Recognition of a bacterial glutaredoxin-domain protein by an antibody Fv

The target is a glutaredoxin domain-containing protein from bacteria. Its site comprises two strands, the turn between them, the end of a helix and the amino terminus.

Target sequence: MDKVLIFGKDDCPYTSGAREDYIGRGIPFEYINVKKSKDGMKKMLEYSGGRREVPVIVEGKKITVGFGGGT

Starting Fv: VH: EVQLVQSGAEVKKPGSSVKVSCKASGYTFTYNAISWVRQAPGQGLEWMGEINLVLKKAYYAQKFQGRVTITADESTSTAYMELSSLRSEDTAVYYCAREEILAYYLEYWGQGTLVTVSS VL: NFMLTQPHSVSESPGKTVTISCTRSSGSIRGNDVQWYQQRPGSAPTTVIYRYSERPSGVPDRFSGSIDSSSNSASLTISGLKTEDEADYYCQSYDTSVNTDVFGGGTKLTVL

Predicted complex (target, then binder):
């Protein structure tokens, strides 16, 4: 089972919403703060095809930009 | 123009293997996934698996796990699907299709490859 | 794991409207985007609808898509039917729980 990755920023409400949703469902994830990690930002951009909007969520083969319709 | 061109039709005996190729052109090969979908005569579409070149990982439908191997050669922009231990019920047209990353639909399809398995 | 169920066949006269349903067996129809493919005899499928209701470039606006949460289904609607619309139609969605693309069983549209 691949670990869920959430790329985001601490001050983004959609990033916070994604983290709270995964916690509430009991689904483990790794949070990557892209403002604090150059490697994290680079990886996020590889997955998103260059899109800088957060959050970027990687779950299995699915890559999603945004949460709940927003970034 | 995006194109997916598949290898030609094959006639195989039960118990053997087949490897179908899918040559991609007109886009950056490593920014997408290539899915494999088959269709037995008179039947519907059946997803077999994919090679995801963004995630660098293959994914397989449970039904085919252990019999199918999906790979890619980035230097030739070619994906491959190999199905082993062939049976008569594996007679089908095998399609490759480019799965759109982030949208997850199959926008561009190859022409299909007929694989006939008969004794 | 969910399944997508379509009627086996539908028929209608030229100029009329037909609707093809795609019902999801478990979890919400809104949980994963639904696509529609057209397959004419002897040809590879082509996309006519993606993300429930979006048309790719070149697809006529007489093809439309919708969803109905109460029946847990998506629908493809084809208005102003033409004889060239005679084809098999498949819905498709992604099952996140098993990382699998799921197709409906297909619907044969006859235009008489």
């Amino acid at each position: 089972m691949d670990k869920v990755l959430i790329f985001g920023k601490d001050d983004c409400p959609y990033t916070s919403g994604a983290r709270e949703d995964y916690i509430g469902r009991g689904i483990p994830f790794e949070y990557i703060n892209v403002k604090k990690s150059k490697d994290g930002m680079k990886k996020m951009l590889e997955y998103s095809g260059g899109r800088r909007e957060v959050p970027v969520i990687v779950e299995g083969k699915k890559i999603t930009v945004g949460f709940g319709g927003g970034t | 123009e995006v194109q997916l061109v598949q290898s030609g039709a094959e006639v195989k005996k039960p118990g053997s293997s087949v490897k179908v190729s899918c040559k991609a052109s007109g886009y950056t090969f490593t920014y997408n996934a290539i899915s494999w979908v088959r269709q037995a005569p008179g039947q519907g579409l059946e997803w077999m698996g994919e090679i995801n070149l963004v995630l660098k990982k293959a994914y397989y439908a449970q039904k085919f796990q252990g019999r199918v191997t999906i790979t890619a050669d980035e230097s030739t922009s070619t994906a491959y699907m190999e199905l082993s231990s062939l049976r008569s019920e594996d007679t089908a047209v095998y399609y490759c299709a480019r799965e759109e990353i982030l949208a997850y639909y199959l926008e561009y399809w190859g022409q299909g490859t007929l694989v006939t398995v008969s004794s | 794991n969910f399944m997508l169920t379509q009627p086996h066949s539908v028929s209608e006269s030229p100029g009329k409207t037909v609707t093809i349903s795609c019902t999801r067996s478990s979890g919400s129809i809104r949980g994963n985007d639904v696509q529609w493919y057209q397959q004419r005899p002897g040809s590879a499928p082509t996309t006519v609808i993606y993300r429930y209701s979006e048309r790719p470039s070149g697809v006529p606006d007489r093809f439309s898509g919708s969803i109905d949460s109460s029946s847990n289904s998506a629908s493809l609607t084809i208005s102003g039917l033409k004889t060239e619309d005679e084809a098999d139609y498949y819905c498709q969605s992604y099952d996140t729980s098993v990382n699998t693309d799921v197709f409906g069983g297909g619907t044969k549209l006859t235009v008489l």

Every structure and binding outcome here comes from computation, not measurement. Numbering is sequential along each chain, and residues without a heavy-chain or light-chain label are the target's.

At the start, Lys61 in the turn forms salt bridges with heavy-chain Glu50, heavy-chain Glu99 and light-chain Asp101. Binder tyrosines rest against Lys62, while aliphatic heavy-chain residues cover Tyr47, Ile63 and Val65. Each step is made on the parent sequence, the best design so far, and compared with it.

1. Heavy-chain Glu99Arg replaces a salt-bridge partner of Lys61, and light-chain Thr96Ile a residue that grazes Glu59 and Lys62. Binding rises sharply, per the model, and both swaps are carried forward. The isoleucine lies against Met1 and Glu59, while the arginine hardly reaches Lys61. Elsewhere, heavy-chain Tyr104 gains a hydrogen bond to Lys61 and light-chain Asp33 pairs with Lys62, though heavy-chain Lys57 releases Asp2. Added nonpolar contact may help, but neither swap can be credited alone.

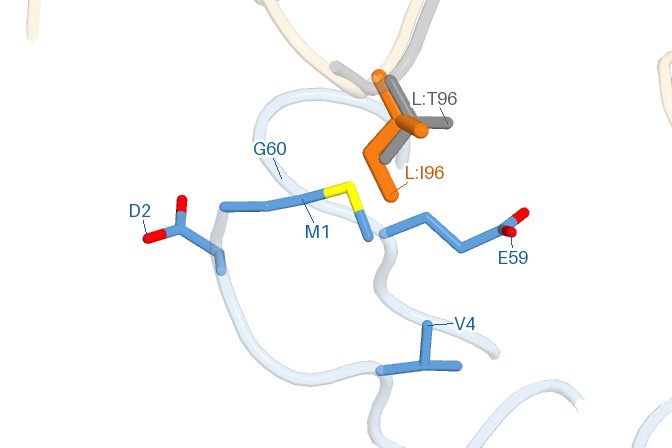
Light-chain Thr96Ile near Met1 and Glu59, with the old binder laid onto the new pose, the old side chain gray, the new one orange and target residues blue. Each close-up shows one of several predicted models, with close polar atoms joined by dashes; the discussion ignores those that don't recur across predictions.

2. Light-chain Tyr94Arg replaces a ring that lies against Lys61 and Lys62 and hydrogen-bonds to the backbone of Glu59 and Lys61. Predicted binding is far down against the parent sequence, which stands. No reliable complex emerges. A positive charge beside these lysines is probably repelled.

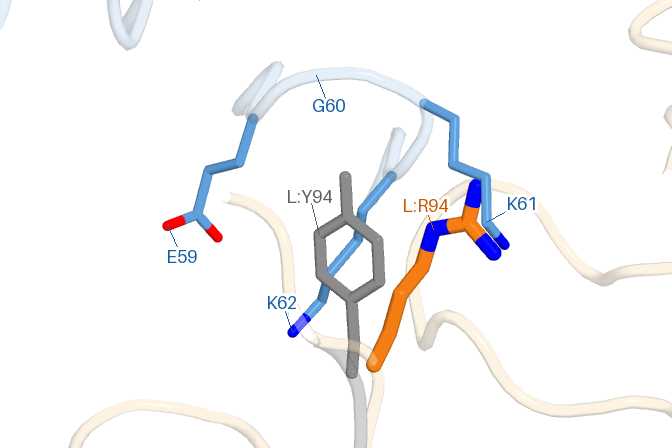
Light-chain Tyr94Arg, overlaid on the earlier pose near Glu59, Lys61 and Lys62.

3. Heavy-chain Glu50Gln neutralizes an acid paired with Lys61, and light-chain Asn99Gln lengthens an amide bonded to that lysine's backbone. The modelled complex appears much less stable, and both swaps are dropped. Its geometry is uncertain, but either change could loosen the hold on Lys61.

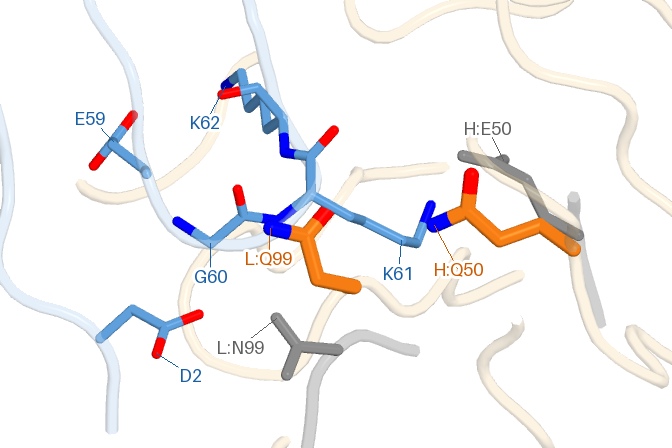
Light-chain Asn99Gln and heavy-chain Glu50Gln, overlaid on the earlier pose near Gly60 and Lys61.

4. Heavy-chain Tyr104Leu removes a ring that hydrogen-bonds to Lys61 and rests on Lys62. Predicted binding deteriorates greatly, so the tyrosine stays. The leucine only brushes Ile63, and light-chain Tyr94 loses its bond to the Glu59 backbone. A nonpolar side chain cannot replace the hydroxyl, and nothing gained elsewhere seems to make up for the lost lysine contacts.

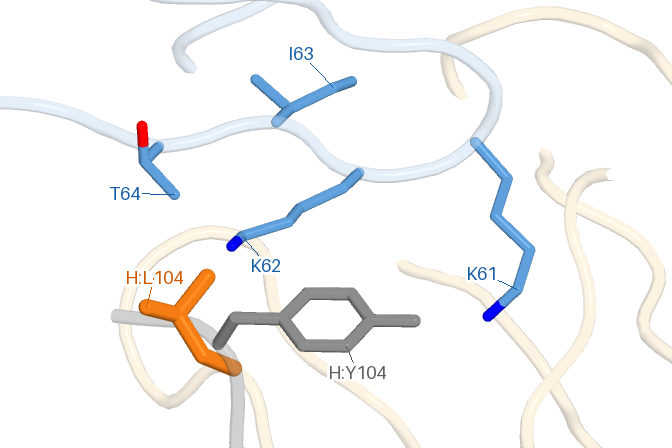
Heavy-chain Tyr104Leu beside Lys61, Lys62 and Ile63.

5. Heavy-chain Tyr104Trp enlarges the same ring, while light-chain Asp33Lys reverses a charge paired with Lys62. The interface is expected to become much weaker, and neither swap is kept. The binder cannot be placed with confidence. Repulsion from Lys62 is a plausible cause, as is crowding by the indole.

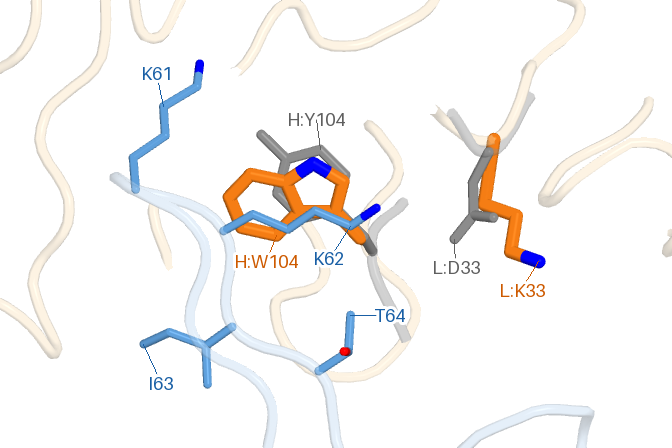
Heavy-chain Tyr104Trp and light-chain Asp33Lys near Lys61 and Lys62.

6. Heavy-chain Arg99Glu restores the acid where arginine skims Lys61, and light-chain Ile96Ser trims the side chain touching Met1 and Glu59. Binding drops steeply in the model, and the parent sequence stands. No dependable pose results. The variant is nearly the starting design again, which supports the value of the step 1 pair without separating its members.

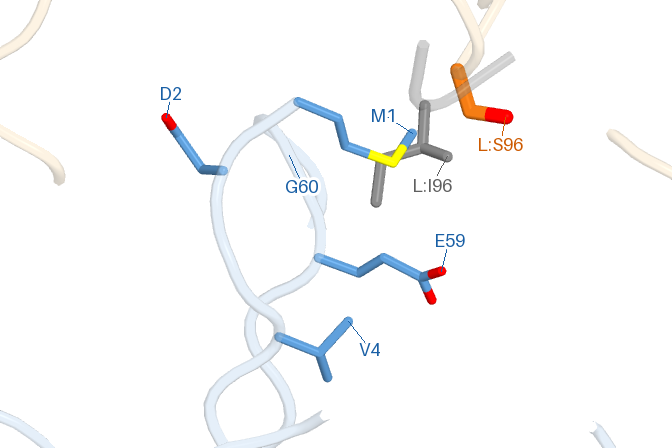
Light-chain Ile96Ser near Met1 and Glu59.

7. Heavy-chain Glu50Ser shortens a salt-bridge partner of Lys61, and heavy-chain Tyr104Val replaces the ring touching Lys61 and Lys62. Computed binding is far down, and both swaps are discarded. The new contacts are uncertain, but these short side chains probably cannot reach the lysines.

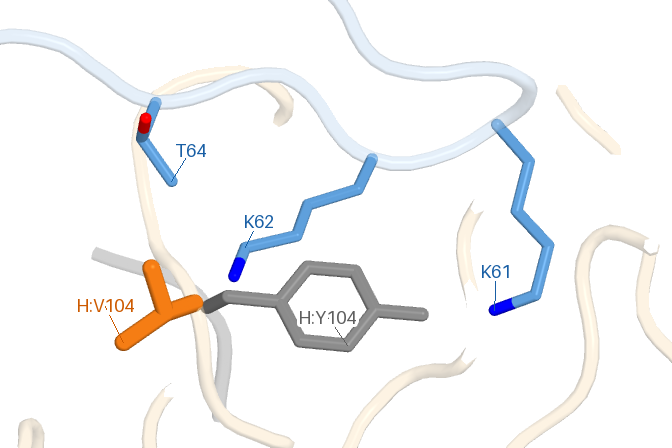
Heavy-chain Tyr104Val, overlaid on the earlier pose near Lys61, Lys62 and Thr64.

8. Light-chain Tyr94Leu puts an aliphatic group in place of the ring that touches Lys61 and Lys62 and bonds to the target backbone. The predicted complex appears more stable, and the swap joins the parent sequence. Leucine keeps only the contact with Lys62, so the tyrosine's hydrogen bonds seem dispensable. With step 2, this suggests a preference for an uncharged group fitted against the lysine's hydrocarbon stem.

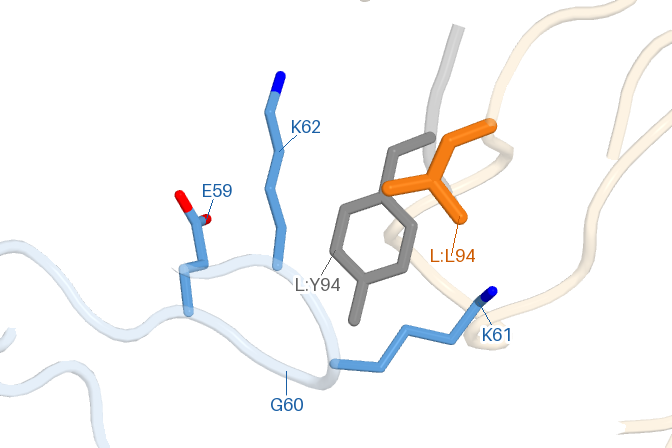
Light-chain Tyr94Leu beside Glu59, Lys61 and Lys62.

9. Heavy-chain Glu50Tyr removes a salt bridge to Lys61, while heavy-chain Arg99Gln removes a positive charge close to it. Predicted binding deteriorates greatly, and neither swap is retained. The tyrosine meets Lys61 and the glutamine bonds to its backbone, but the binder shifts, picking up Glu46 as heavy-chain Val54 and heavy-chain Leu55 leave Ile63. The new contacts apparently do not repay the lost ion pair and hydrophobic packing.

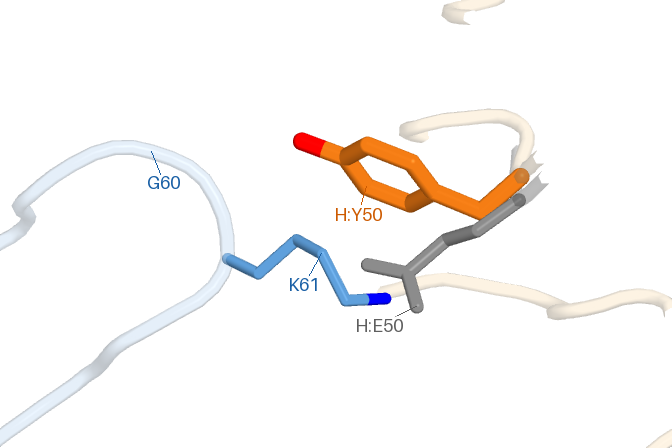
Heavy-chain Glu50Tyr near Gly60 and Lys61, with the old binder laid onto the new pose.

10. Heavy-chain Glu50Tyr again replaces the acid facing Lys61, now with heavy-chain Val54Asn at a position touching Tyr47 and Ile63. The interface is predicted to become much weaker, and the parent sequence stands. No trustworthy pose is found. The missing acid may be responsible, perhaps compounded by a polar amide on a hydrophobic patch.

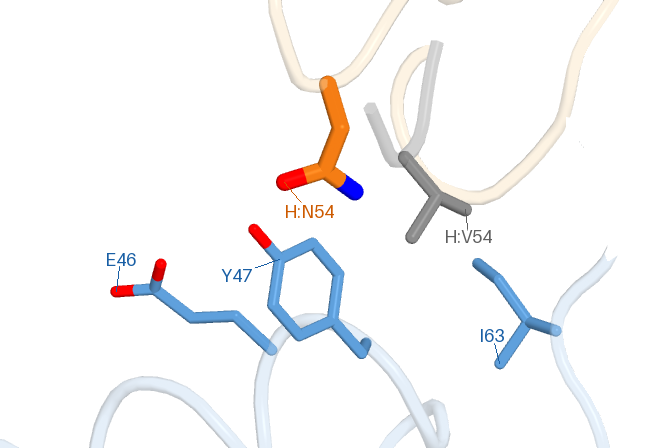
Heavy-chain Val54Asn, overlaid on the earlier pose near Glu46, Tyr47 and Ile63.

11. Heavy-chain Lys56Arg alters a residue with no lasting target contact. Binding holds about steady, per the model, and the lysine is kept. The arginine does not engage the target either, which likely explains why the swap matters so little.

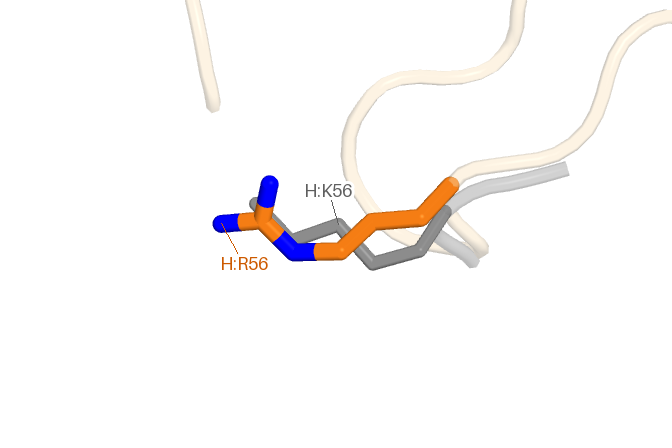
Heavy-chain Lys56Arg, with no target residue near enough to draw.

12. Light-chain Asn99Ser shortens a residue that lies against Gly60 and Lys61 and bonds to the latter's backbone. Predicted binding is down, so the asparagine stays. Serine preserves the hydrogen bond and the Lys61 contact but loses Gly60, suggesting that filling the space along the turn also matters.

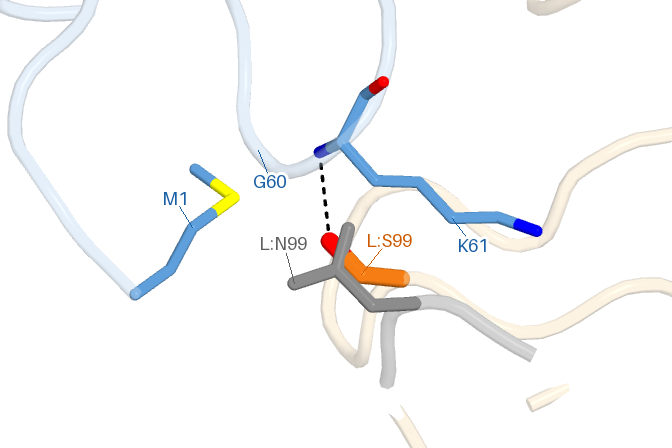
Light-chain Asn99Ser near Met1, Gly60 and Lys61.

13. Light-chain Ser97Met enlarges a residue that grazes Met1, and light-chain Asp101Gln neutralizes a salt-bridge partner of Lys61. The computed complex appears far less stable, and both swaps are dropped. Its arrangement is unresolved. Loss of the acid is the likelier cause, although the methionine may contribute.

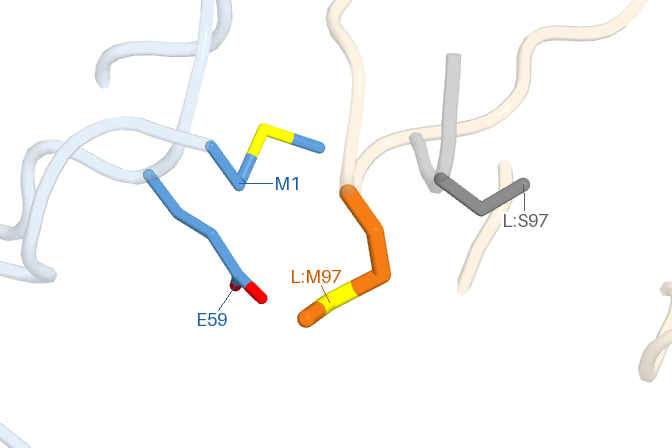
Light-chain Ser97Met, overlaid on the earlier pose near Met1 and Glu59.

14. Heavy-chain Val54Ile adds a carbon to a side chain resting on Tyr47 and Ile63. Predicted binding remains comparable, and the valine is retained. Isoleucine touches the same residues, so the patch seems to accept either branched hydrophobic group.

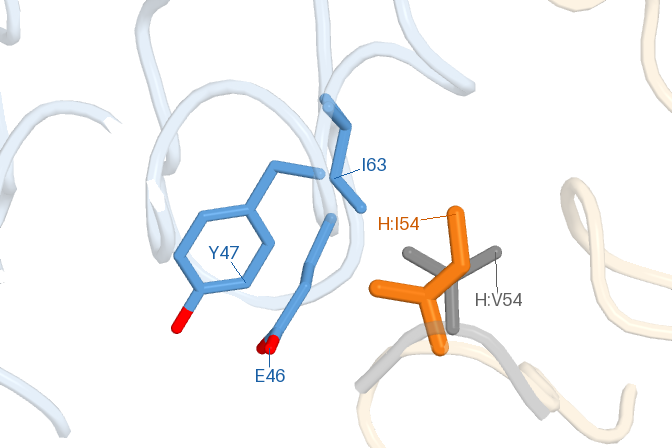
Heavy-chain Val54Ile beside Glu46, Tyr47 and Ile63.

15. Heavy-chain Tyr104Asn removes the ring contacting Lys61 and Lys62, while light-chain Asn32Glu places an acid where the amide scarcely reaches Lys62. The interface is predicted to become much stronger, and both swaps are carried forward. The glutamate takes over the Lys62 salt bridge from light-chain Asp33, and the new asparagine only skims that lysine. Heavy-chain Tyr31 now settles on Tyr47 and Ser48 and bonds to the Tyr47 backbone. Given step 4, losing the ring may pay only when other contacts compensate, but the two swaps cannot be assessed separately.

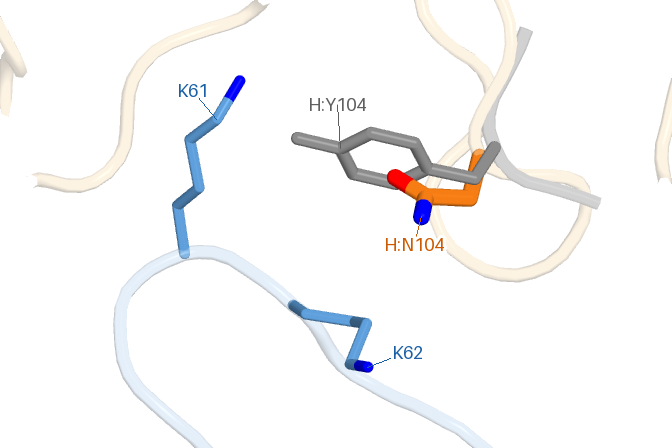
Heavy-chain Tyr104Asn beside Lys61 and Lys62.

16. Heavy-chain Ile101Leu moves the branch point of a side chain seated on Ile63. Binding drops in the model, so the isoleucine stays. Leucine makes only glancing contact with Ile63, and heavy-chain Tyr31 lets go of Tyr47 and Ser48. The shape of isoleucine may support both the local fit and the contact with the helix.

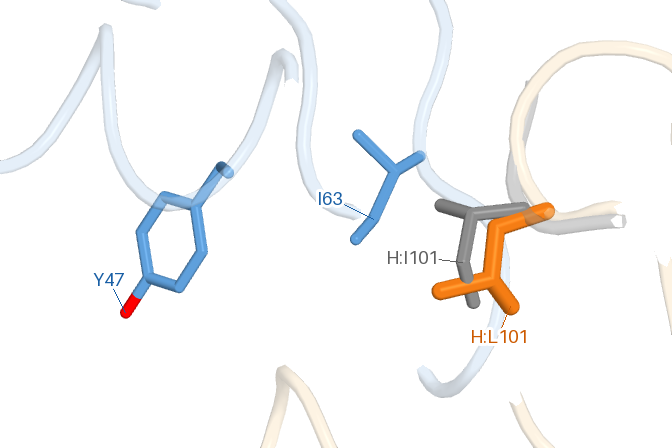
Heavy-chain Ile101Leu near Tyr47 and Ile63.

17. Light-chain Asn99Tyr puts a ring in place of the amide that fits against Gly60 and bonds to the Lys61 backbone. Predicted binding is far down, and the swap is discarded. No convincing pose remains. Tyrosine is probably too large for a space that serine underfills.

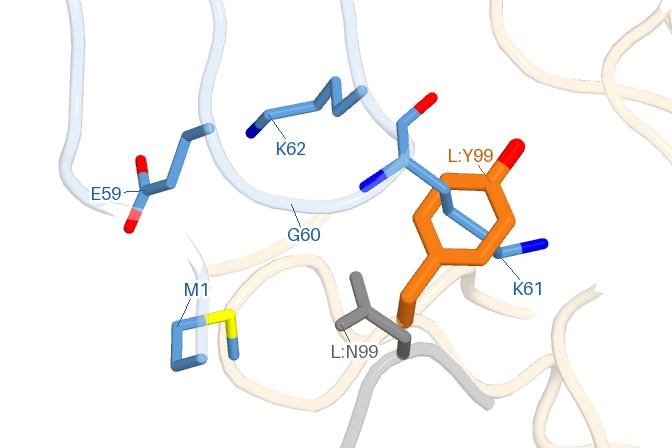
Light-chain Asn99Tyr, overlaid on the earlier pose near Glu59, Gly60 and Lys61.

The best design is that of step 15, predicted to bind far better than the start and modelled with a confident interface. Its heavy chain carries Glu99Arg and Tyr104Asn, and its light chain Asn32Glu, Tyr94Leu and Thr96Ile.

Final Fv: VH: EVQLVQSGAEVKKPGSSVKVSCKASGYTFTYNAISWVRQAPGQGLEWMGEINLVLKKAYYAQKFQGRVTITADESTSTAYMELSSLRSEDTAVYYCARREILANYLEYWGQGTLVTVSS VL: NFMLTQPHSVSESPGKTVTISCTRSSGSIRGEDVQWYQQRPGSAPTTVIYRYSERPSGVPDRFSGSIDSSSNSASLTISGLKTEDEADYYCQSLDISVNTDVFGGGTKLTVL

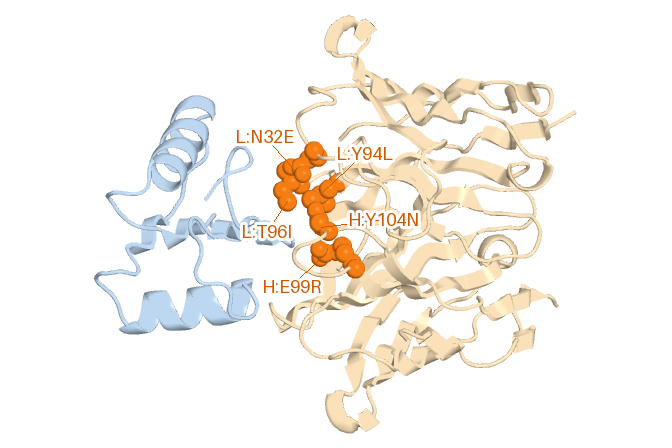
The final complex, with the target pale blue, the binder pale orange and side chains that differ from the start as orange spheres.

The predictions favor a binder organized around Lys61 and Lys62. For Lys61, they favor acids at heavy-chain 50 and light-chain 101, although these are only ever changed alongside other residues, and an asparagine at light-chain 99 that fits the turn and bonds to its backbone. For Lys62, they favor leucine at light-chain 94 and a nearby acid, best supplied by light-chain Glu32 in combination with heavy-chain Asn104. Charge matching is not the whole story: heavy-chain Arg99, favored together with light-chain Ile96 against Glu59, ends up bonded to the Lys61 backbone despite the like charge.

On the hydrophobic surface of Tyr47, Ile63 and Val65, the favored design has branched aliphatic residues at heavy-chain 54, 55, 101 and 102, with isoleucine preferred over leucine at 101, while heavy-chain Tyr31 holds the helix end. The predictions argue against a positive charge at light-chain 94, resizing light-chain Asn99, and removing the ring at heavy-chain 104 without compensation. On the less direct evidence of paired swaps, they also discourage a lysine at light-chain 33 and neutralizing heavy-chain Glu50 or light-chain Asp101.